Biochemist: The target is a ribonuclease inhibitor-like protein from Siluroidei, possibly just one domain of it: MGFSCRIPCVKPLLNNRQRQKRLAWANDKKDWTAAEWSKVILSLCRLCDCGVSDEGCAALTSALRSNPSHLRELDLSGNKLRDSGVKCLSAVLENPHCKLETLRLCDCGFSDEGCDALTSALRSNPSHLRELDLSGNELGDSGVKRLSAVLENPHCKLETLR

The starting minibinder is: SRRRRRAFKQILFLMFELVFVLERLERASGAEAERLRRRRDEIEARLERKIEGFPVDPRQQPALEAMIRAYQSGDDPGFIRALRELIAQ

Co-folded model of the target and the binder:
């Protein structure tokens, strides 16, 4: 028999024993484990249309809290983040150690409520972001007005706003 | 291809999110634990479908299989080693 087997993806992907191993690993709190997963997350900074939900955003922001100063570009366009997902991201963005320069959230299913959280975060940490793309979301006149007010901040370095 | 790289990133994100949910589930109770169990089941089902449908590149198949086995067994050094080999290609 000369064919290779398909990758064995038994149902579920992890049995109970494997879940306990992953759970014990996650709670072991080894620094190298957190650092290696942070590297994996940083490689995923361009997560366009990757099925990231608002719950996925909460997980991502939790991972970014320990190392926000290394993130320069984040593209979550085409993911159903909604207002709740954008609120989670705003908590990372308002951290003064966050040095993010490019943020793309095109077609992410958020409204003026998410825009309020985002603009509040940018007001708190205005000096690094240079490109912001929010096209394809449900922003009304109120959201556009709040974004325009961010541009009036003399500390704001934003060069591109869509 | 760009489509293949995107599918691979989707698998990696789901693997990450599952670890996060399992960690939270250990400390959760009541309605939050029930919500997290439902989220766990959803992530596992989606991850399974993504892996089964992932286009196999014969040059990458040994490293991909090693990555999944390491993930399933909690072998973090093995997972990272296999991932680095996949990314270098």
């Amino acid at each position: 028999m000369g064919f290779s087997c398909r990758i064995p993806c038994v149902k579920p992907l992890l049995n109970n024993r494997q879940r306990q191993k992953r759970l014990a690993w996650a709670n072991d709190k080894k620094d190298w484990t957190a650092a290696e997963w942070s590297k994996v997350i940083l490689s995923l900074c361009r997560l366009c249309d990757c099925g990231v939900s608002d719950e996925g955003c909460a997980a991502l922001t939790s991972a970014l809290r320990s190392n926000p100063s290394h993130l320069r570009e984040l593209d979550l366009s085409g993911n159903k983040l909604r207002d709740s997902g954008v609120k989670c991201l705003s908590a990372v963005l308002e951290n003064p150690h966050c040095k993010l320069e490019t943020l793309r959230l095109c077609d992410c299913g958020f409204s003026d409520e998410g825009c309020d959280a985002l603009t509040s975060a940018l007001r708190s940490n205005p000096s690094h972001l240079r490109e912001l793309d929010l096209s394809g979301n449900e922003l009304g006149d109120s959201g556009v007005k709040r974004l325009s007010a961010v541009l009036e901040n003399p500390h704001c370095k934003l060069e591109t706003l869509r | 291809s760009r489509r293949r790289r995107r599918a691979f990133k989707q698998i990696l994100f789901l693997m990450f999110e599952l670890v996060f949910v399992l960690e939270r589930l250990e400390r959760a109770s009541g309605a939050e634990a029930e919500r997290l169990r439902r989220r766990r089941d959803e992530i596992e089902a989606r991850l399974e479908r993504k892996i089964e449908g992932f286009p196999v590149d014969p040059r990458q198949q040994p490293a991909l299989e090693a990555m999944i086995r390491a993930y399933q067994s909690g072998d973090d050094p093995g997972f990272i080693r296999a991932l680095r080999e996949l990314i270098a290609q």

Structural biologist: Every structure and outcome here is a prediction, and none rests on measured binding.

Biochemist: Take F13M+D76S. Binder F13, in helix 1, rests against target V52 and G56. Binder D76, in helix 4, forms a salt bridge with target R22 and touches W25 and W32. What happens?

Structural biologist: Predicted binding is essentially unchanged, so the starting design remains the current lead. The binder repositions, with M13 keeping both contacts and adding target I41, while S76 retains only W32. Gains and losses may offset each other.

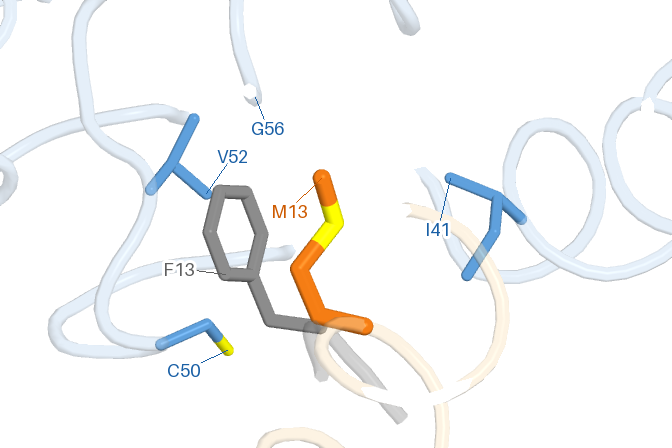
F13M near target I41, C50, V52 and G56, with the old binder overlaid on the new pose, the old side chain gray, the new one orange and target residues blue. The close-ups each come from a single predicted structure, whose polar contacts are dashed; the text goes by what most predictions agree on, which may be fewer bonds.

Biochemist: What about F13M+A45R? Binder A45, in helix 2, has no consistent target contact.

Structural biologist: That design ranks far lower. It has no reliable placement on the target, so there are no contacts to interpret. The same methionine was tolerated alongside D76S, so its effect may depend on context, or the arginine may be at fault.

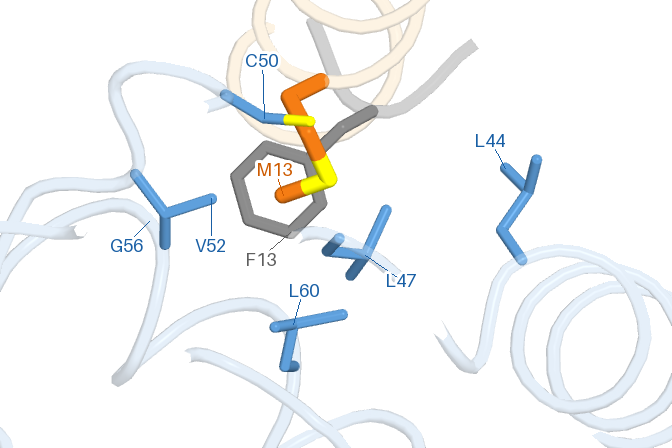
F13M with target L44, L47, C50, V52, G56 and L60.

Biochemist: And F13A alone, at that same contact with target V52 and G56?

Structural biologist: It is predicted to impair binding greatly, again leaving the binding mode uncertain. Alanine removes the whole aromatic ring, which suggests that this nonpolar patch needs a large side chain to cover it.

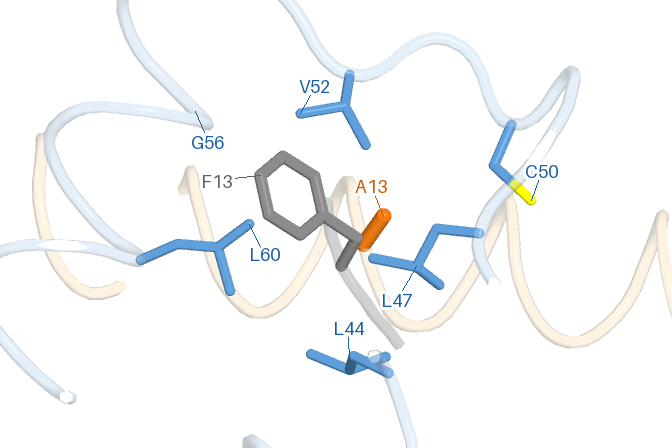
F13A with target L44, L47, C50, V52, G56 and L60.

Biochemist: Next is F16L+D76S. Binder F16, in helix 1, lies among target W37, I41, A59, L60 and A63, and D76 has its salt bridge to R22.

Structural biologist: The pair is computed to be strongly unfavorable, and no dependable complex emerges. Leucine is hydrophobic but smaller, and may fill that site poorly. The earlier tolerance of D76S points toward F16L, though neither swap is isolated.

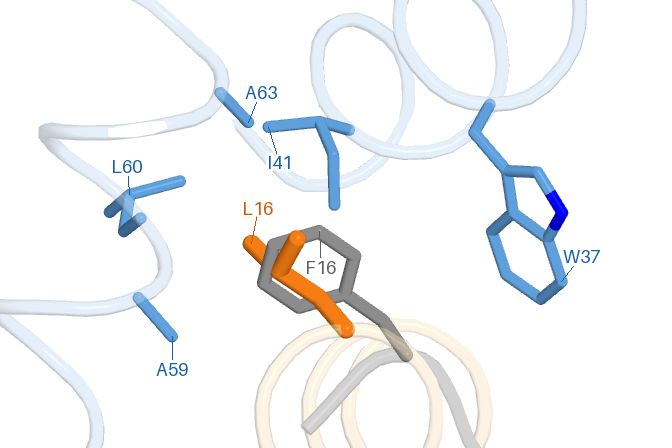
F16L overlaid on the earlier design's pose, with target W37, I41, A59, L60 and A63.

Biochemist: How does F16K+E17W fare? Besides F16, it changes the neighboring E17, which hydrogen-bonds to the backbone of target G56 and sits near the like-charged E55.

Structural biologist: Predicted binding is sharply reduced, with no trustworthy pose. Burying lysine's charge among nonpolar residues is probably costly, but the bulky tryptophan could also interfere.

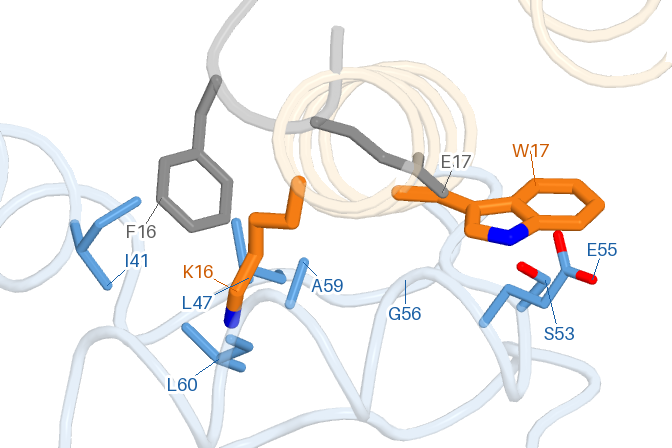
F16K+E17W overlaid on the earlier design's pose, with target I41, L47, S53, E55, G56, A59 and L60.

Biochemist: In helix 2, consider R35F+R46L. Binder R35 makes a salt bridge with target E55, and binder R46 hydrogen-bonds to the backbone of target G51.

Structural biologist: The design ranks about level with the current lead, and neither swap is kept. F35 leans against E55, while L46 has no lasting contact. As the binder moves, its R39 also loses a salt bridge to E55, but helix 1 gains nonpolar contacts. Those polar links seem dispensable, or at least replaceable.

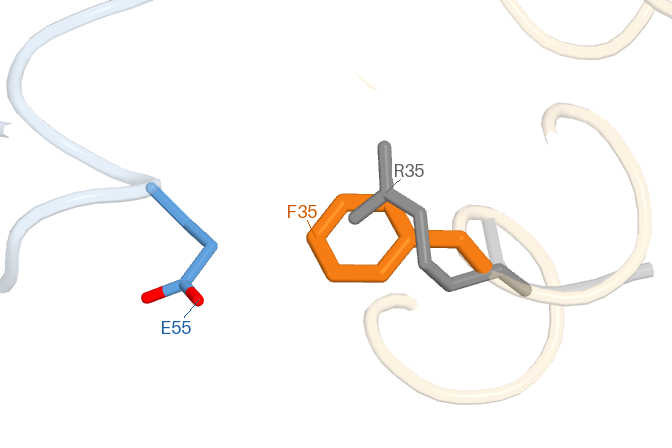
R35F beside target E55, with the old binder overlaid on the new pose.

Biochemist: Then M15R+E52A. Binder M15, in helix 1, only grazes target W37, and binder E52, in helix 2, brushes target R6 and C9.

Structural biologist: The modelled interface improves greatly, and this becomes the current lead. R15 lies against W37 and forms a salt bridge with target D31, despite the nearby positive charge of R22. A52 just skims target L13. The binder also resettles: its K9 hydrogen-bonds to the backbone of target C48, L12 reaches W37, and F13 reaches I41.

Arginine plausibly suits a spot where an aromatic ring adjoins an acid, offering a long chain for one and a charge for the other. Still, the two swaps came together, so the credit cannot be divided.

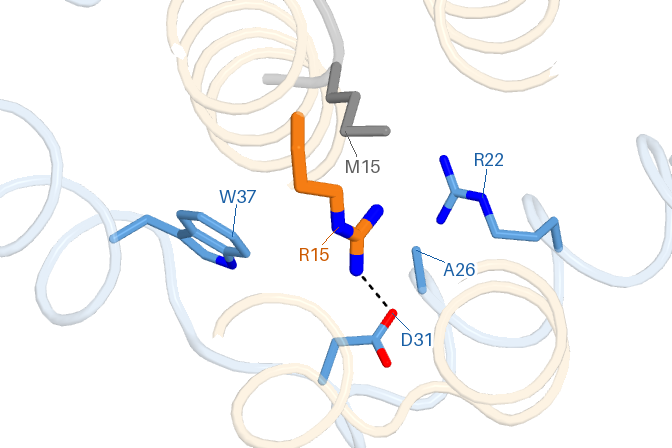
M15R with target R22, A26, D31 and W37.

Biochemist: On that background, what does F16A+V19T do? Binder F16 now touches target A34, W37, S38, I41, A59 and A63. Binder V19, a turn along the helix, touches T33, A34 and W37.

Structural biologist: Predicted binding is reduced, so both are dropped. T19 keeps valine's partners, but A16 holds only W37 and I41, and binder K9 and Q10 lose hydrogen bonds to the target backbone at C48 and D49. The missing ring is the likelier cause, although this pair alone cannot show it.

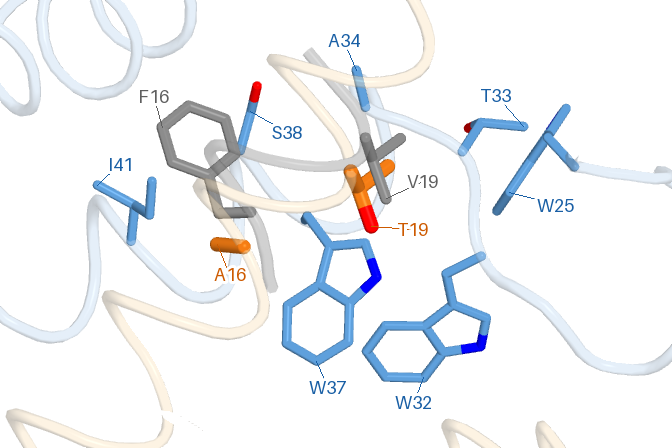
F16A+V19T with target W25, W32, T33, A34, W37, S38 and I41.

Biochemist: What about F13M by itself? In the current lead, F13 contacts target I41, V52, G56 and L60.

Structural biologist: The modelled interface deteriorates badly. M13 keeps the other partners but loses I41, and binder K9 loses its bond to C48. A flexible chain probably fills this site less well than a broad, rigid ring. Methionine did reach I41 when it was tolerated with D76S, on the starting background, so the surrounding pose seems to matter.

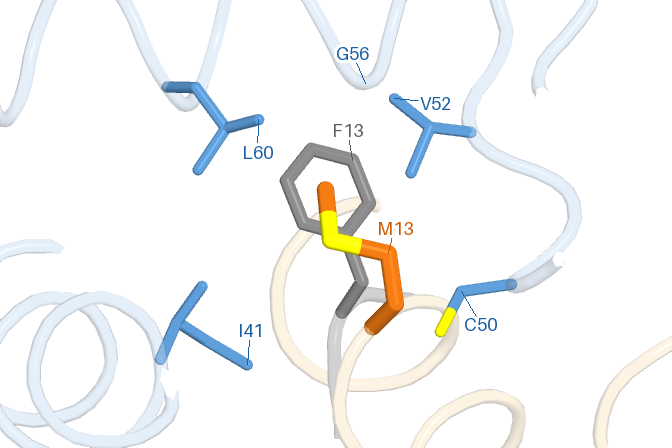
F13M with target I41, C50, V52, G56 and L60.

Biochemist: And V19T by itself, where valine meets target T33, A34 and W37?

Structural biologist: Predicted binding is about unchanged, and the current lead stays. Threonine has nearly valine's shape and keeps the same partners. This implicates F16A in the earlier pair. Binder R15 loses its salt bridge to D31 here at no evident cost, so that bridge alone may not explain the gain from M15R+E52A.

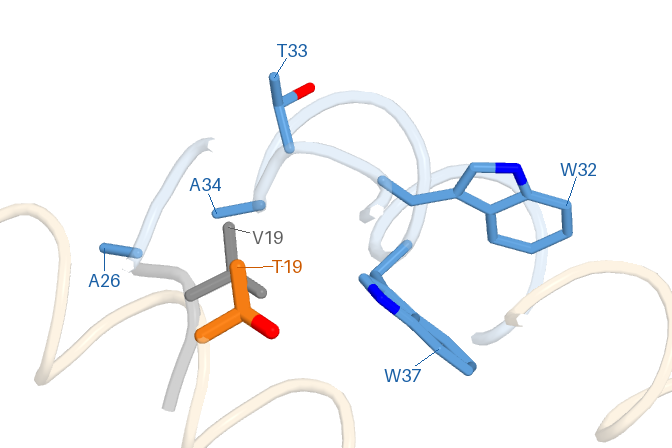
V19T with target A26, W32, T33, A34 and W37.

Biochemist: Next, I87R. Binder I87, in helix 4, makes no regular contact with the target.

Structural biologist: It is computed to be neutral and is not carried forward. The arginine finds no partner either, presumably because this position lies outside the interface.

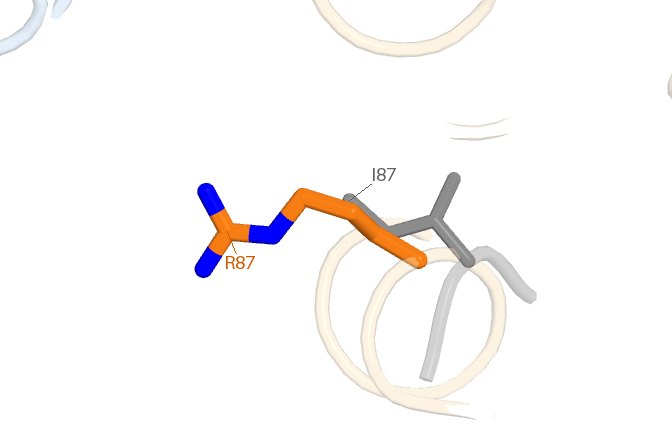
I87R, with no target residue close enough to draw.

Biochemist: What of L22G? Binder L22 is in helix 1, also without a consistent target contact.

Structural biologist: The design ranks about the same, so leucine stays. G22 makes no contact, while binder F20 gains target A34 and helix 2 loses touch with target L23. Glycine usually destabilizes helices, but no penalty is apparent here.

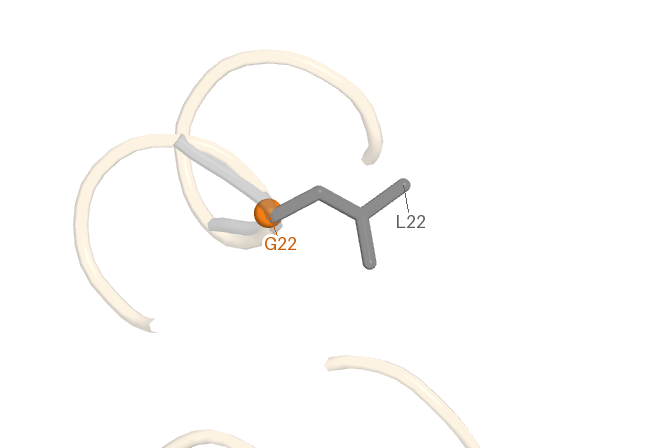
L22G, with the old binder overlaid on the new pose and no target residue close enough to draw.

Biochemist: Now R15M+D76I. Binder R15 engages target D31 and W37. Binder D76, though near the like-charged D31, nestles against W32 and W37, hydrogen-bonding to the backbone of W32 and to W37.

Structural biologist: Together they are predicted to impair binding severely. M15 retains only W37, and the binder shifts so that I76 lies against target R22 and W25. Neither new side chain can replace the lost salt bridge or hydrogen bonds, which probably helped position the binder. Either swap could be responsible.

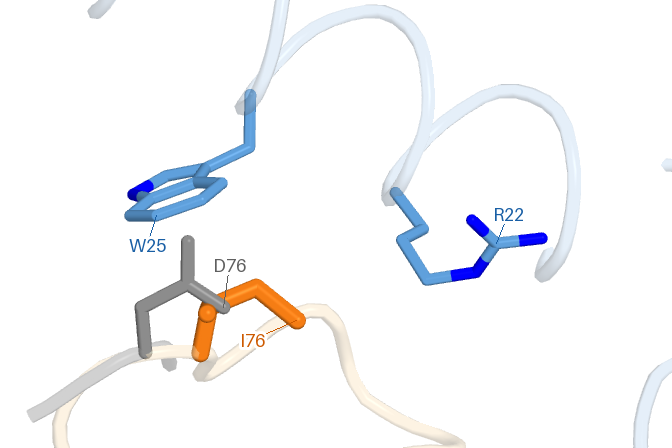
D76I near target R22 and W25, with the old binder overlaid on the new pose.

Biochemist: How about K9F+S73W? Binder K9, in helix 1, lies along target L44 and C50 and hydrogen-bonds to the backbone of target R46 and C48. Binder S73, in helix 3, has no persistent contact.

Structural biologist: This design ranks much lower. F9 still touches L44 and C50, but its ring cannot donate hydrogen bonds to backbone carbonyls. W73 meets target K21, while binder F13 loses L60 and F16 loses A34. Losing lysine's amine is a plausible cause, though the tryptophan may contribute.

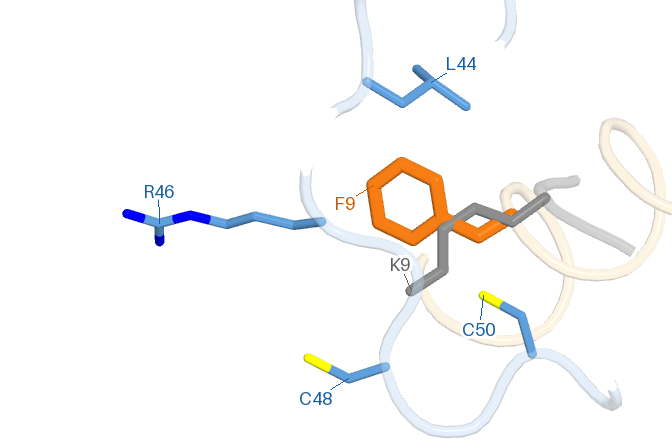
K9F with target L44, R46, C48 and C50.

Biochemist: And I80V? Binder I80, in helix 4, sits against target W32 and W37.

Structural biologist: The swap is predicted to improve binding, and it joins the current lead. V80 touches the same tryptophans, so the contacts do not explain the gain. Perhaps the shorter side chain fits more comfortably.

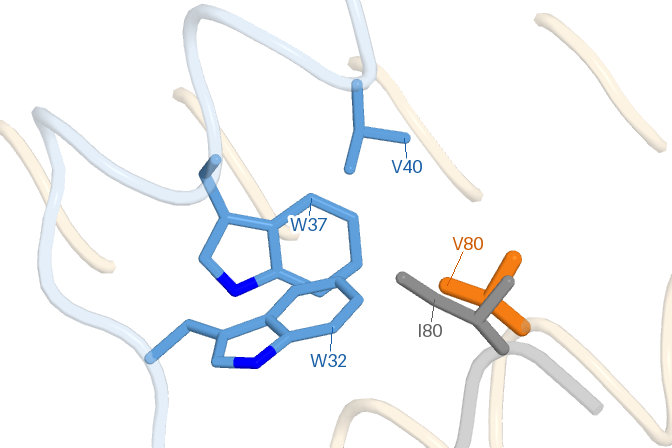
I80V with target W32, W37 and V40.

Biochemist: Which design is best overall?

Structural biologist: The one carrying M15R+E52A+I80V, which ranks far higher than the start and has a confidently predicted interface: SRRRRRAFKQILFLRFELVFVLERLERASGAEAERLRRRRDEIEARLERKIAGFPVDPRQQPALEAMIRAYQSGDDPGFVRALRELIAQ

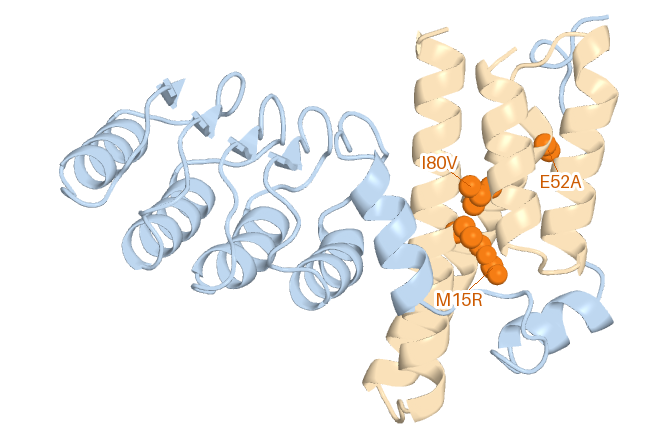
The whole final complex, with the target pale blue, the binder pale orange and the side chains that differ from the start as orange spheres.

Biochemist: So what does this target want from a binder?

Structural biologist: The predictions favor large aromatic side chains at the center of helix 1: F13 against target I41, V52, G56 and L60, and F16 against W37, S38, I41 and A59. Around them, they favor lysine at binder position 9 for the backbone at target C48, arginine at 15 beside D31 and W37, and aspartate at 76 for hydrogen bonds to W32 and W37. Those polar preferences, like alanine at 52, are less certain because they come from paired swaps.

Valine is preferred to isoleucine at binder position 80, against the target's tryptophans, and position 19 accepts valine or threonine. Swaps at 22 and 87 make little predicted difference. The predictions argue against shrinking either central phenylalanine, putting a charge at 16, or trading the polar residues at 9, 15 and 76 for hydrophobic ones.